Interviewer: One arginine on a target helix faces a cluster of acidic residues from the binder. The target is the laminin G-like domain of rat contactin-associated protein like 5-3, and the binder is a 92-residue minibinder.

Target sequence: PVSKNTSTSSSAIYTDTVLSKETILLSFVTAQAPTLLLYLNFSTPSFLALLLSRNGSLQILYHLSKGESHMFTVSTENLANRRVHHVKMNRDGTELSIQMDQQLFSYNFPLEAEFLTVRSLILGKVTETLGLDPRVARANSLGFIGCLSSVQYNHIAPLKAALRHASIAPATVQGSLREFSC

Starting binder: MKDFDKWIKFDPKENDVTVKLTFDNEDAREKNRAYAIKQLEALLKRARESGGKDEKLEKKIEKLIKEVKKKDPTPIFFLALFFQIDRLEEEQ

Folding the sequences together gives this model.
């Protein structure tokens, strides 16, 4: 749908534009599989979810074009092993570069994929579950259990925003955030 | 970047924990504007009281205050501004 932001009277501050590049950083510790690590909403019905499968494998499930959702398994290793893991993802056009700990992977999105500005970003548990892809819903069912750190989407640091600016929209926190030595 | 690398525990035993950033929430615009101006004016006061060591910093802060007051900013603009304010605080 058309965003209210398209009615700005000055330079475009935020619009539904096609993005050429994106960066995602995330570090985690968990023993839970399946589990949802990060969820991005774009224009409905478009989304991107970073999750661990039942086997603890890192997967990207997304809907960025007309038709069905797509899934890409980055690695088959079990990452739900209570050890620290670091994920860095860089997209340039349709090319996605992924660093998981010391390993490098690549993926090419379909040419028809549309990379719009994110409308919301969720960590922990997605609470609006109506319409979620069944695989996301399964990974989301108990909420994320574990620790997260160094989460970044482009120039936005969601955990830092939640820790420092939680009383200010656009960042909201349900439950209590606790700094912890994980 | 301060606080970026802190480890945050998510344990839903007592309560589900959700962090949600919403980038199209227009309802909080005037609250965010007031908060941003308050933070920027505090930074400007401290910069002036430090003996005027960095006129570039004072000018930069004054410009940001003008931009916040004149523009019709979005939530993502304010989030980016709050991180810039954090960086400016750390540099002082």
């Amino acid at each position: 749908p058309v965003s209210k932001n398209t009615s700005t009277s000055s330079s475009a501050i935020y619009t539904d534009t096609v993005l050429s590049k994106e960066t995602i950083l995330l570090s985690f510790v968990t023993a839970q599989a399946p589990t949802l690590l990060l969820y991005l909403n774009f224009s409905t019905p478009s989304f991107l979810a970073l999750l661990l499968s039942r086997n603890g494998s890192l997967q990207i499930l997304y809907h960025l074009s007309k038709g069905e959702s797509h899934m890409f398994t980055v690695s088959t290793e079990n990452l739900a092993n209570r050890r620290v893991h670091h994920v860095k993802m860089n997209r340039d056009g349709t090319e996605l570069s992924i660093q998981m700990d010391q390993q490098l992977f690549s993926y090419n999105f379909p040419l028809e994929a549309e990379f719009l500005t994110v409308r919301s970003l969720i960590l922990g548990k997605v609470t609006e579950t109506l319409g979620l892809d069944p695989r996301v819903a399964r990974a989301n069912s108990l909420g994320f259990i574990g620790c997260l750190s160094s989460v970044q989407y482009n120039h936005i640091a969601p955990l830092k925003a939640a820790l420092r600016h939680a009383s200010i929209a656009p960042a909201t926190v349900q439950g209590s955030l606790r700094e912890f030595s994980c | 970047m301060k606080d970026f690398d802190k480890w945050i525990k998510f344990d839903p035993k007592e309560n589900d924990v959700t962090v949600k950033l919403t980038f199209d929430n227009e309802d909080a615009r005037e609250k965010n504007r007031a908060y941003a101006i308050k933070q920027l004016e505090a930074l400007l006061k401290r910069a002036r009281e430090s003996g005027g060591k960095d006129e570039k910093l004072e000018k930069k802060i004054e410009k940001l205050i003008k931009e916040v007051k004149k523009k019709d900013p979005t939530p993502i603009f304010f989030l980016a501004l709050f991180f810039q304010i954090d960086r400016l605080e750390e540099e002082q």

How do they fit together?

Designer: That arginine is R164, and the binder's D3, D86 and E89 form salt bridges with it. Two binder strands pair with target strands, while binder helices cover the loops nearby. All structures and binding changes here are computed predictions, not experimental observations.

Interviewer: Each mutant builds on the running best. What happens with W7T, N25W and P75V?

Designer: Predicted affinity is far lower, and the model cannot place the binder reliably. The binder's W7 originally nestles among the target's F28, V29, V84 and L148, a space threonine is probably too small to fill. N25 and P75 only graze the target, but their replacements could also contribute.

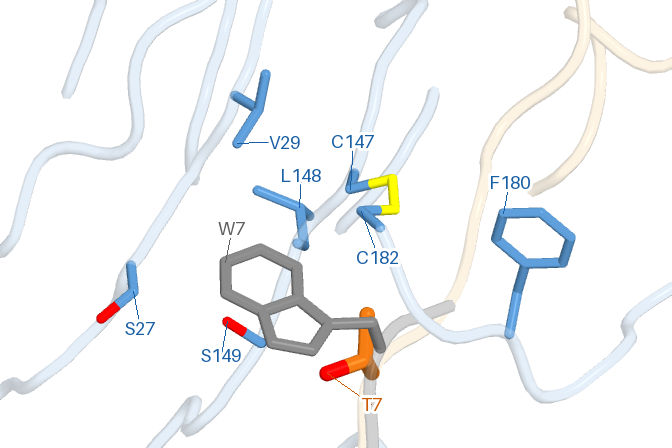
W7T near the target's V29, C147 and L148, with the old side chain gray, the new one orange and target residues blue. In every panel, a dashed line is a polar contact in that particular model; the text counts only contacts that most of the models share.

Interviewer: And D11G?

Designer: Predicted affinity is essentially unchanged. This loop aspartate has no stable target contact, and glycine only brushes the target's F144 and I145. Small gains and losses elsewhere may cancel out. The starting design remains the running best.

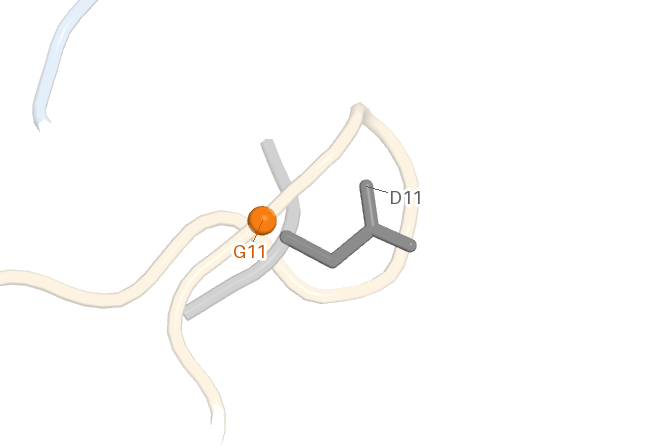
D11G, with no target residue close enough to be drawn.

Interviewer: What about K9E, K13D and T22D together?

Designer: The modelled interface improves, making this the running best. In the first strand, E9 keeps its backbone bond to the target's R178 and adds a hydrogen bond to S181. D13, replacing an unengaged loop lysine, forms a salt bridge with R178, while D22 retains the backbone bond to the target's P170. Acidic residues plausibly suit R178's surroundings better than lysines, though no single mutation can take the credit.

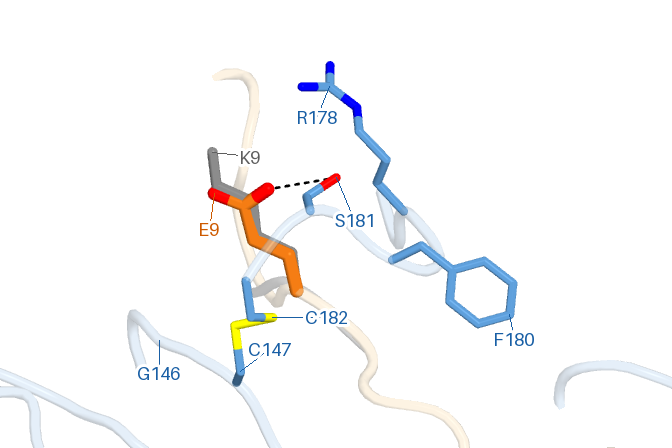
K9E beside the target's C147, R178, F180 and S181.

Interviewer: How do K31D and Y35T fare?

Designer: Predicted affinity is lower. In the binder's first helix, K31 hydrogen-bonds to the backbone of the target's S167, while Y35 bonds to H165 and rests against I168. Neither replacement keeps a stable contact, probably because both are too short to reach that loop.

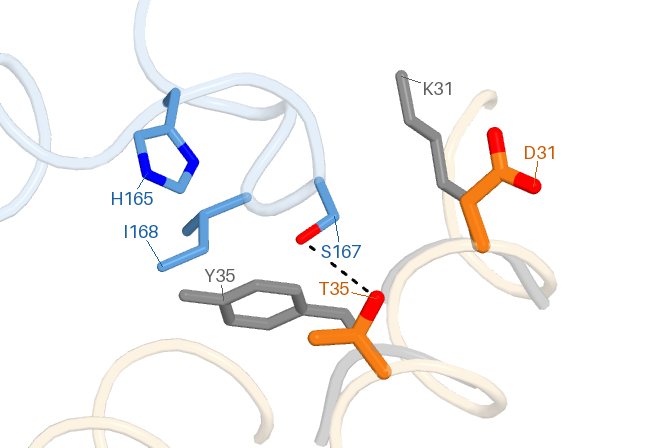
Y35T and K31D near the target's H165, S167 and I168.

Interviewer: What does D16L do?

Designer: The modelled interface deteriorates. The binder's loop residue D16 forms a salt bridge with the target's K125. Leucine still touches the lysine but cannot pair with its charge, and the neighboring binder residue V17 loses its backbone bond to K125. The aspartate may help hold this loop in register.

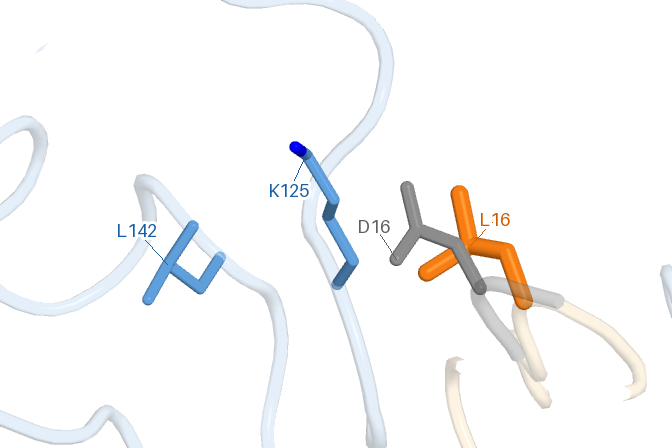
D16L with the target's K125 and L142.

Interviewer: Take F10L, T18G and K31L.

Designer: They give lower predicted affinity. The binder's F10 reaches from its first strand into a hydrophobic patch, and the smaller leucine keeps the target's L148 and L177 but loses L123, F144 and L159. G18 lacks threonine's hydroxyl for bonding to the target's K125 backbone, and L31 gives up the bond to S167. Any of these losses could matter.

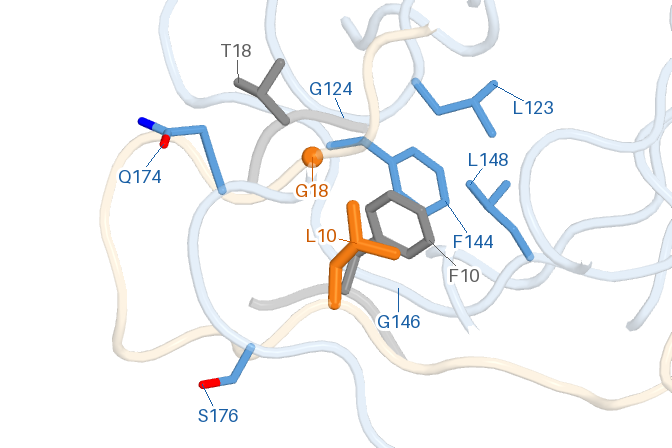
F10L and T18G among the target's L123, F144, L148 and Q174.

Interviewer: And D3G with D5N, near the N-terminus?

Designer: The modelled interface deteriorates. D3 by now only skims the target's K160 and R164, and glycine makes no lasting contact. N5 keeps the backbone bond to the target's S149, while the binder's F4 slips away from S150 and Q152. Removing negative charge near basic residues, or loosening the loop, might explain it.

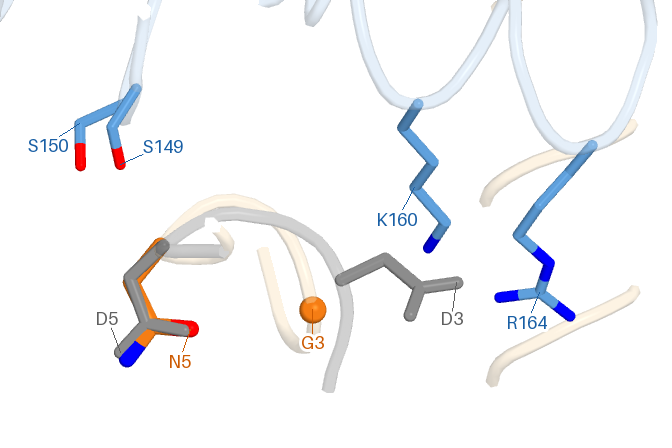
D5N and D3G near the target's S149, S150, K160 and R164.

Interviewer: What comes of W7M and D11E?

Designer: Predicted affinity is lower. Methionine keeps part of the tryptophan's site but loses the target's S27, F28 and V29, and the binder's D5 and K6 lose their backbone bonds to S149. E11 gains a salt bridge to the target's R178, yet the mutant still falls short. I infer that the site favors a broad aromatic ring, although neither tryptophan mutation appears alone.

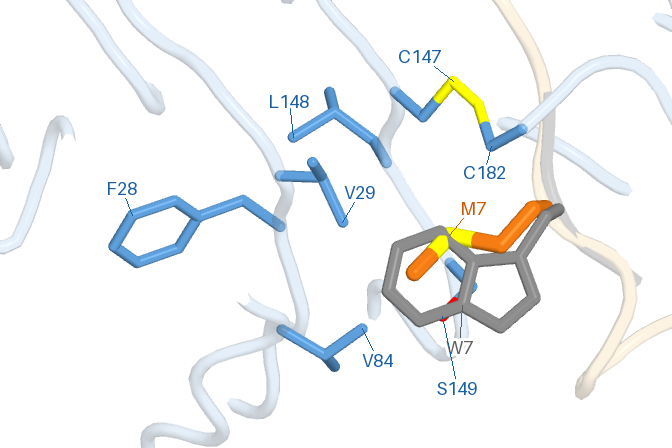
W7M among the target's F28, V29, V84 and L148.

Interviewer: How about K6S and K20E?

Designer: Predicted affinity is higher, and both carry forward in the running best. S6 trades lysine's salt bridge with the target's E179 for a hydrogen bond. In the second strand, E20 keeps the same contacts with the target's I122 and T172. Those contacts don't explain the gain, though a more negative binder may suit the site's basic residues.

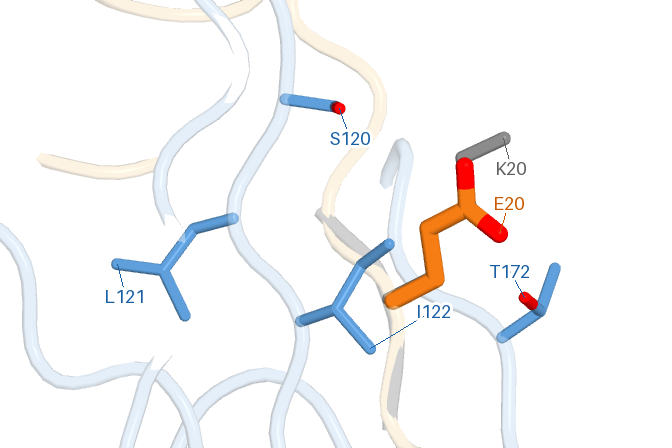
K20E beside the target's I122 and T172.

Interviewer: What follows from E14R, L21M and F82N?

Designer: The modelled interface deteriorates sharply. R14, like the glutamate before it, hardly meets the target. M21 touches more of the pocket around the target's P158 and A171 than leucine does, which could mean crowding. In the binder's third helix, N82 gives up phenylalanine's contacts with the target's H165, I168 and A169 and meets H155 instead. Their effects cannot be separated here.

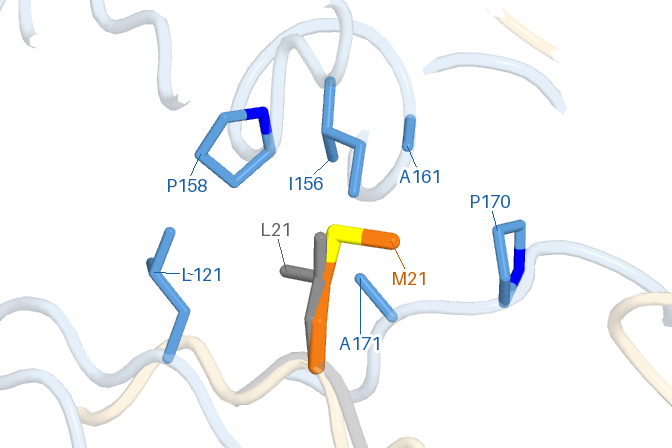
L21M among the target's I156, P158, P170 and A171.

Interviewer: And F83N on its own?

Designer: The modelled interface holds about level, so the running best stands. F83 lies against the target's Q152, H155, I156 and A157. Asparagine keeps A157 and hydrogen-bonds to the H155 backbone, which may offset the lost packing.

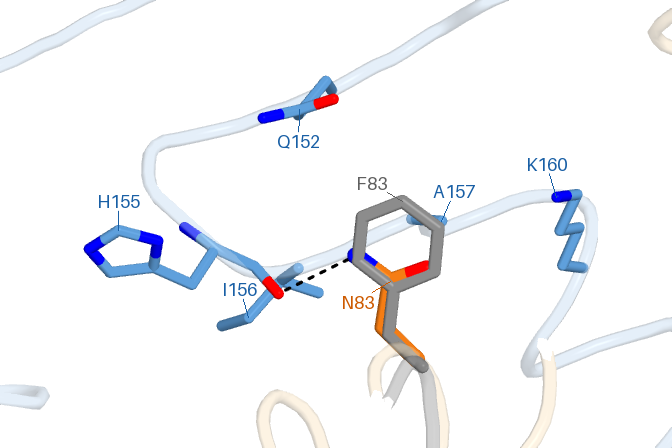
F83N beside the target's Q152, H155, I156 and A157.

Interviewer: What is the result of N32D?

Designer: Much lower predicted affinity. From the first helix, N32 hydrogen-bonds to the backbone of the target's I168, whereas D32 merely brushes that loop. Asparagine's amide can donate a hydrogen bond and charged aspartate cannot, so the mutation may leave a carboxylate facing a backbone oxygen. Added negative charge is not favored everywhere.

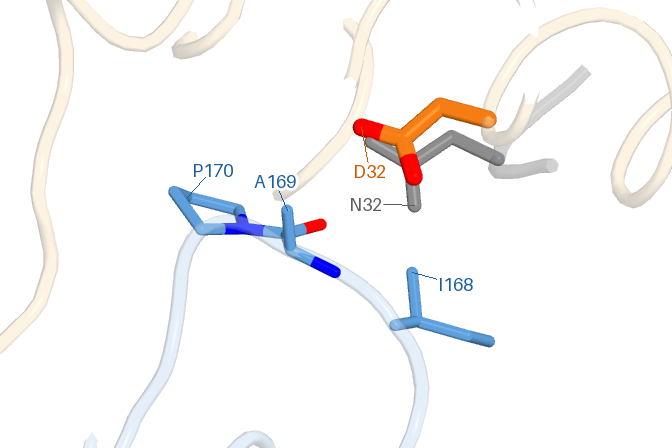
N32D near the target's I168, A169 and P170.

Interviewer: And Q84R?

Designer: The modelled interface deteriorates. Neither side chain at this third-helix position makes a stable target contact, so the contacts offer no explanation. The added positive charge is one possibility.

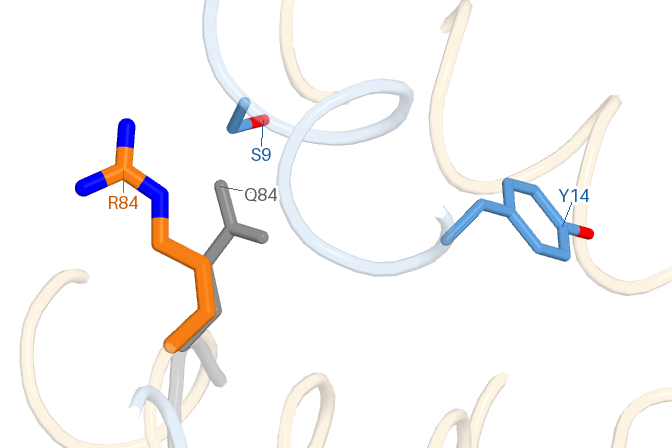
Q84R with the target's S9 and Y14.

Interviewer: How does E89K turn out?

Designer: Predicted affinity is far lower. E89, late in the third helix, forms a salt bridge with the target's R164, while lysine finds no partner. The reversal probably replaces attraction with repulsion. The binder's Y35 and N32 also lose contacts with the adjoining target loop.

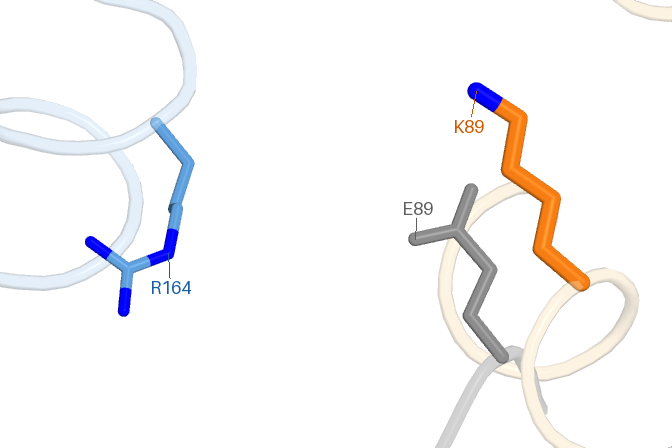
E89K with the target's R164.

Interviewer: What about L21F?

Designer: There is a large deterioration in the modelled interface. Phenylalanine keeps the backbone bond to the target's L121 and, like methionine, adds contacts with I156 and P170. Both bulkier replacements appear in much poorer mutants, and this one acts alone. The pocket seems sized for leucine, so touching more residues need not mean fitting better.

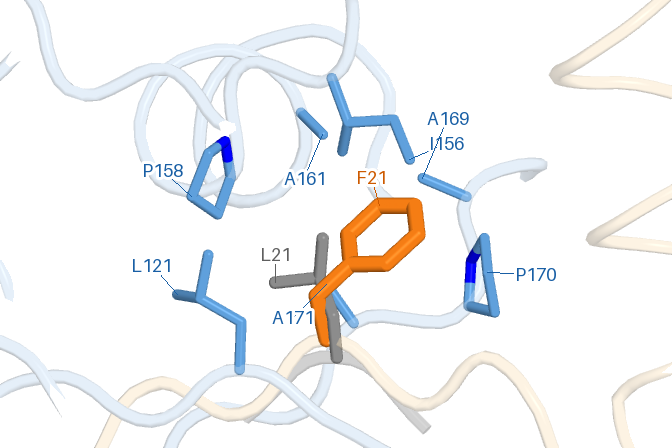
L21F among the target's L121, I156, P158, P170 and A171.

Interviewer: And M1L with D3E?

Designer: Predicted affinity is lower. The terminal M1 lies along the target's L159, K160 and L163, but leucine does not stay there, and E3 makes no stable contact. The salt bridge from the binder's E89 to R164 also disappears. Even conservative mutations may unsettle this end of the interface.

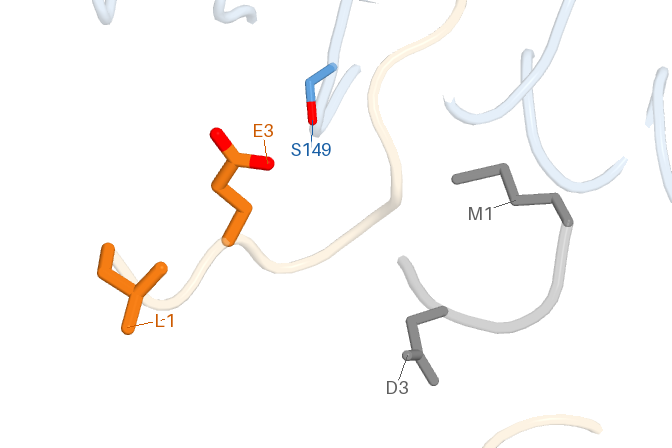
M1L and D3E near the target's S149, with the old binder laid onto the new pose.

Interviewer: What do E9L, D16T and E89Y give?

Designer: The modelled interface deteriorates. Each removes a salt bridge: E9 to the target's R178, present in the running best, D16 to K125, and E89 to R164. L9 retains its backbone bond and T16 still touches K125, but Y89 has no partner. This fits the earlier results at binder positions 16 and 89, without showing which loss matters most.

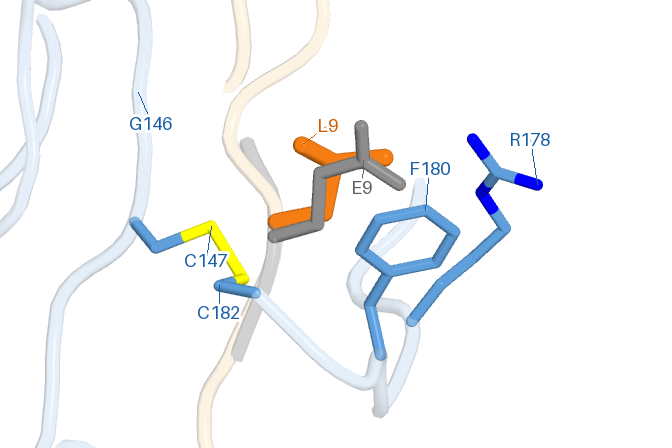
E9L beside the target's C147, R178 and F180.

Interviewer: And F82L?

Designer: The modelled interface improves, and this mutant becomes the running best. Leucine keeps contact with the target's H165 but releases I168 and A169. The binder's F78 now meets I168 and N25 meets P170, although N32's hydrogen bond is lost. A smaller hydrophobic side chain may let the helix settle better. Asparagine, in the earlier combined mutant, does not keep H165.

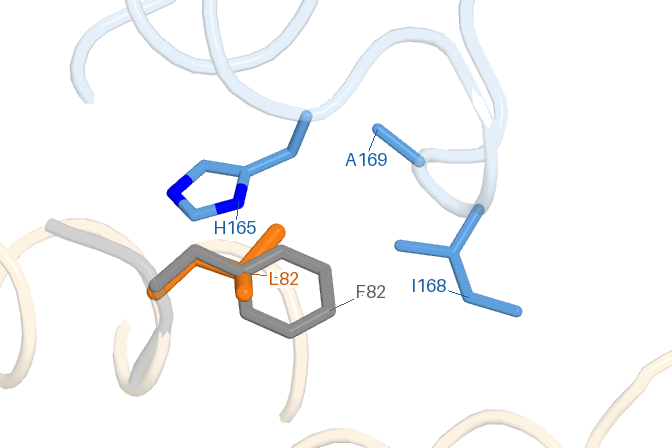
F82L beside the target's H165, I168 and A169.

Interviewer: Which design is best overall?

Designer: That one, carrying K6S, K9E, K13D, K20E, T22D and F82L. Its predicted affinity is far higher than the starting design's, and the model is confident in its interface.

Final binder: MKDFDSWIEFDPDENDVTVELDFDNEDAREKNRAYAIKQLEALLKRARESGGKDEKLEKKIEKLIKEVKKKDPTPIFFLALLFQIDRLEEEQ

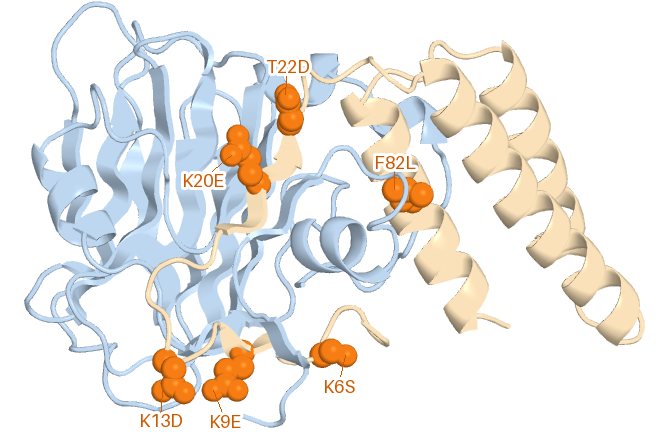
The final complex, with the target pale blue, the binder pale orange and side chains that differ from the start as orange spheres.

Interviewer: What does this target want from a binder?

Designer: The predictions favor paired strands supported by well-fitted hydrophobic side chains. On the binder, that appears to mean tryptophan at 7, phenylalanine at 10, and leucine at 21 and 82. The evidence for the leucines is more direct, since those positions are also mutated singly. M1 and Y35 look worth keeping, while position 83 tolerates asparagine.

They also favor acidic residues facing the target's basic ones, especially D16 at K125 and E89 at R164, and probably around R178. Position 32 prefers a neutral amide to aspartate, even though its hydrogen bond is absent from the final model. The changes to avoid are extra bulk at 21, positive charge at 84 or 89, and loss of the acid at 16, with shrinking the aromatic anchors a likely risk too.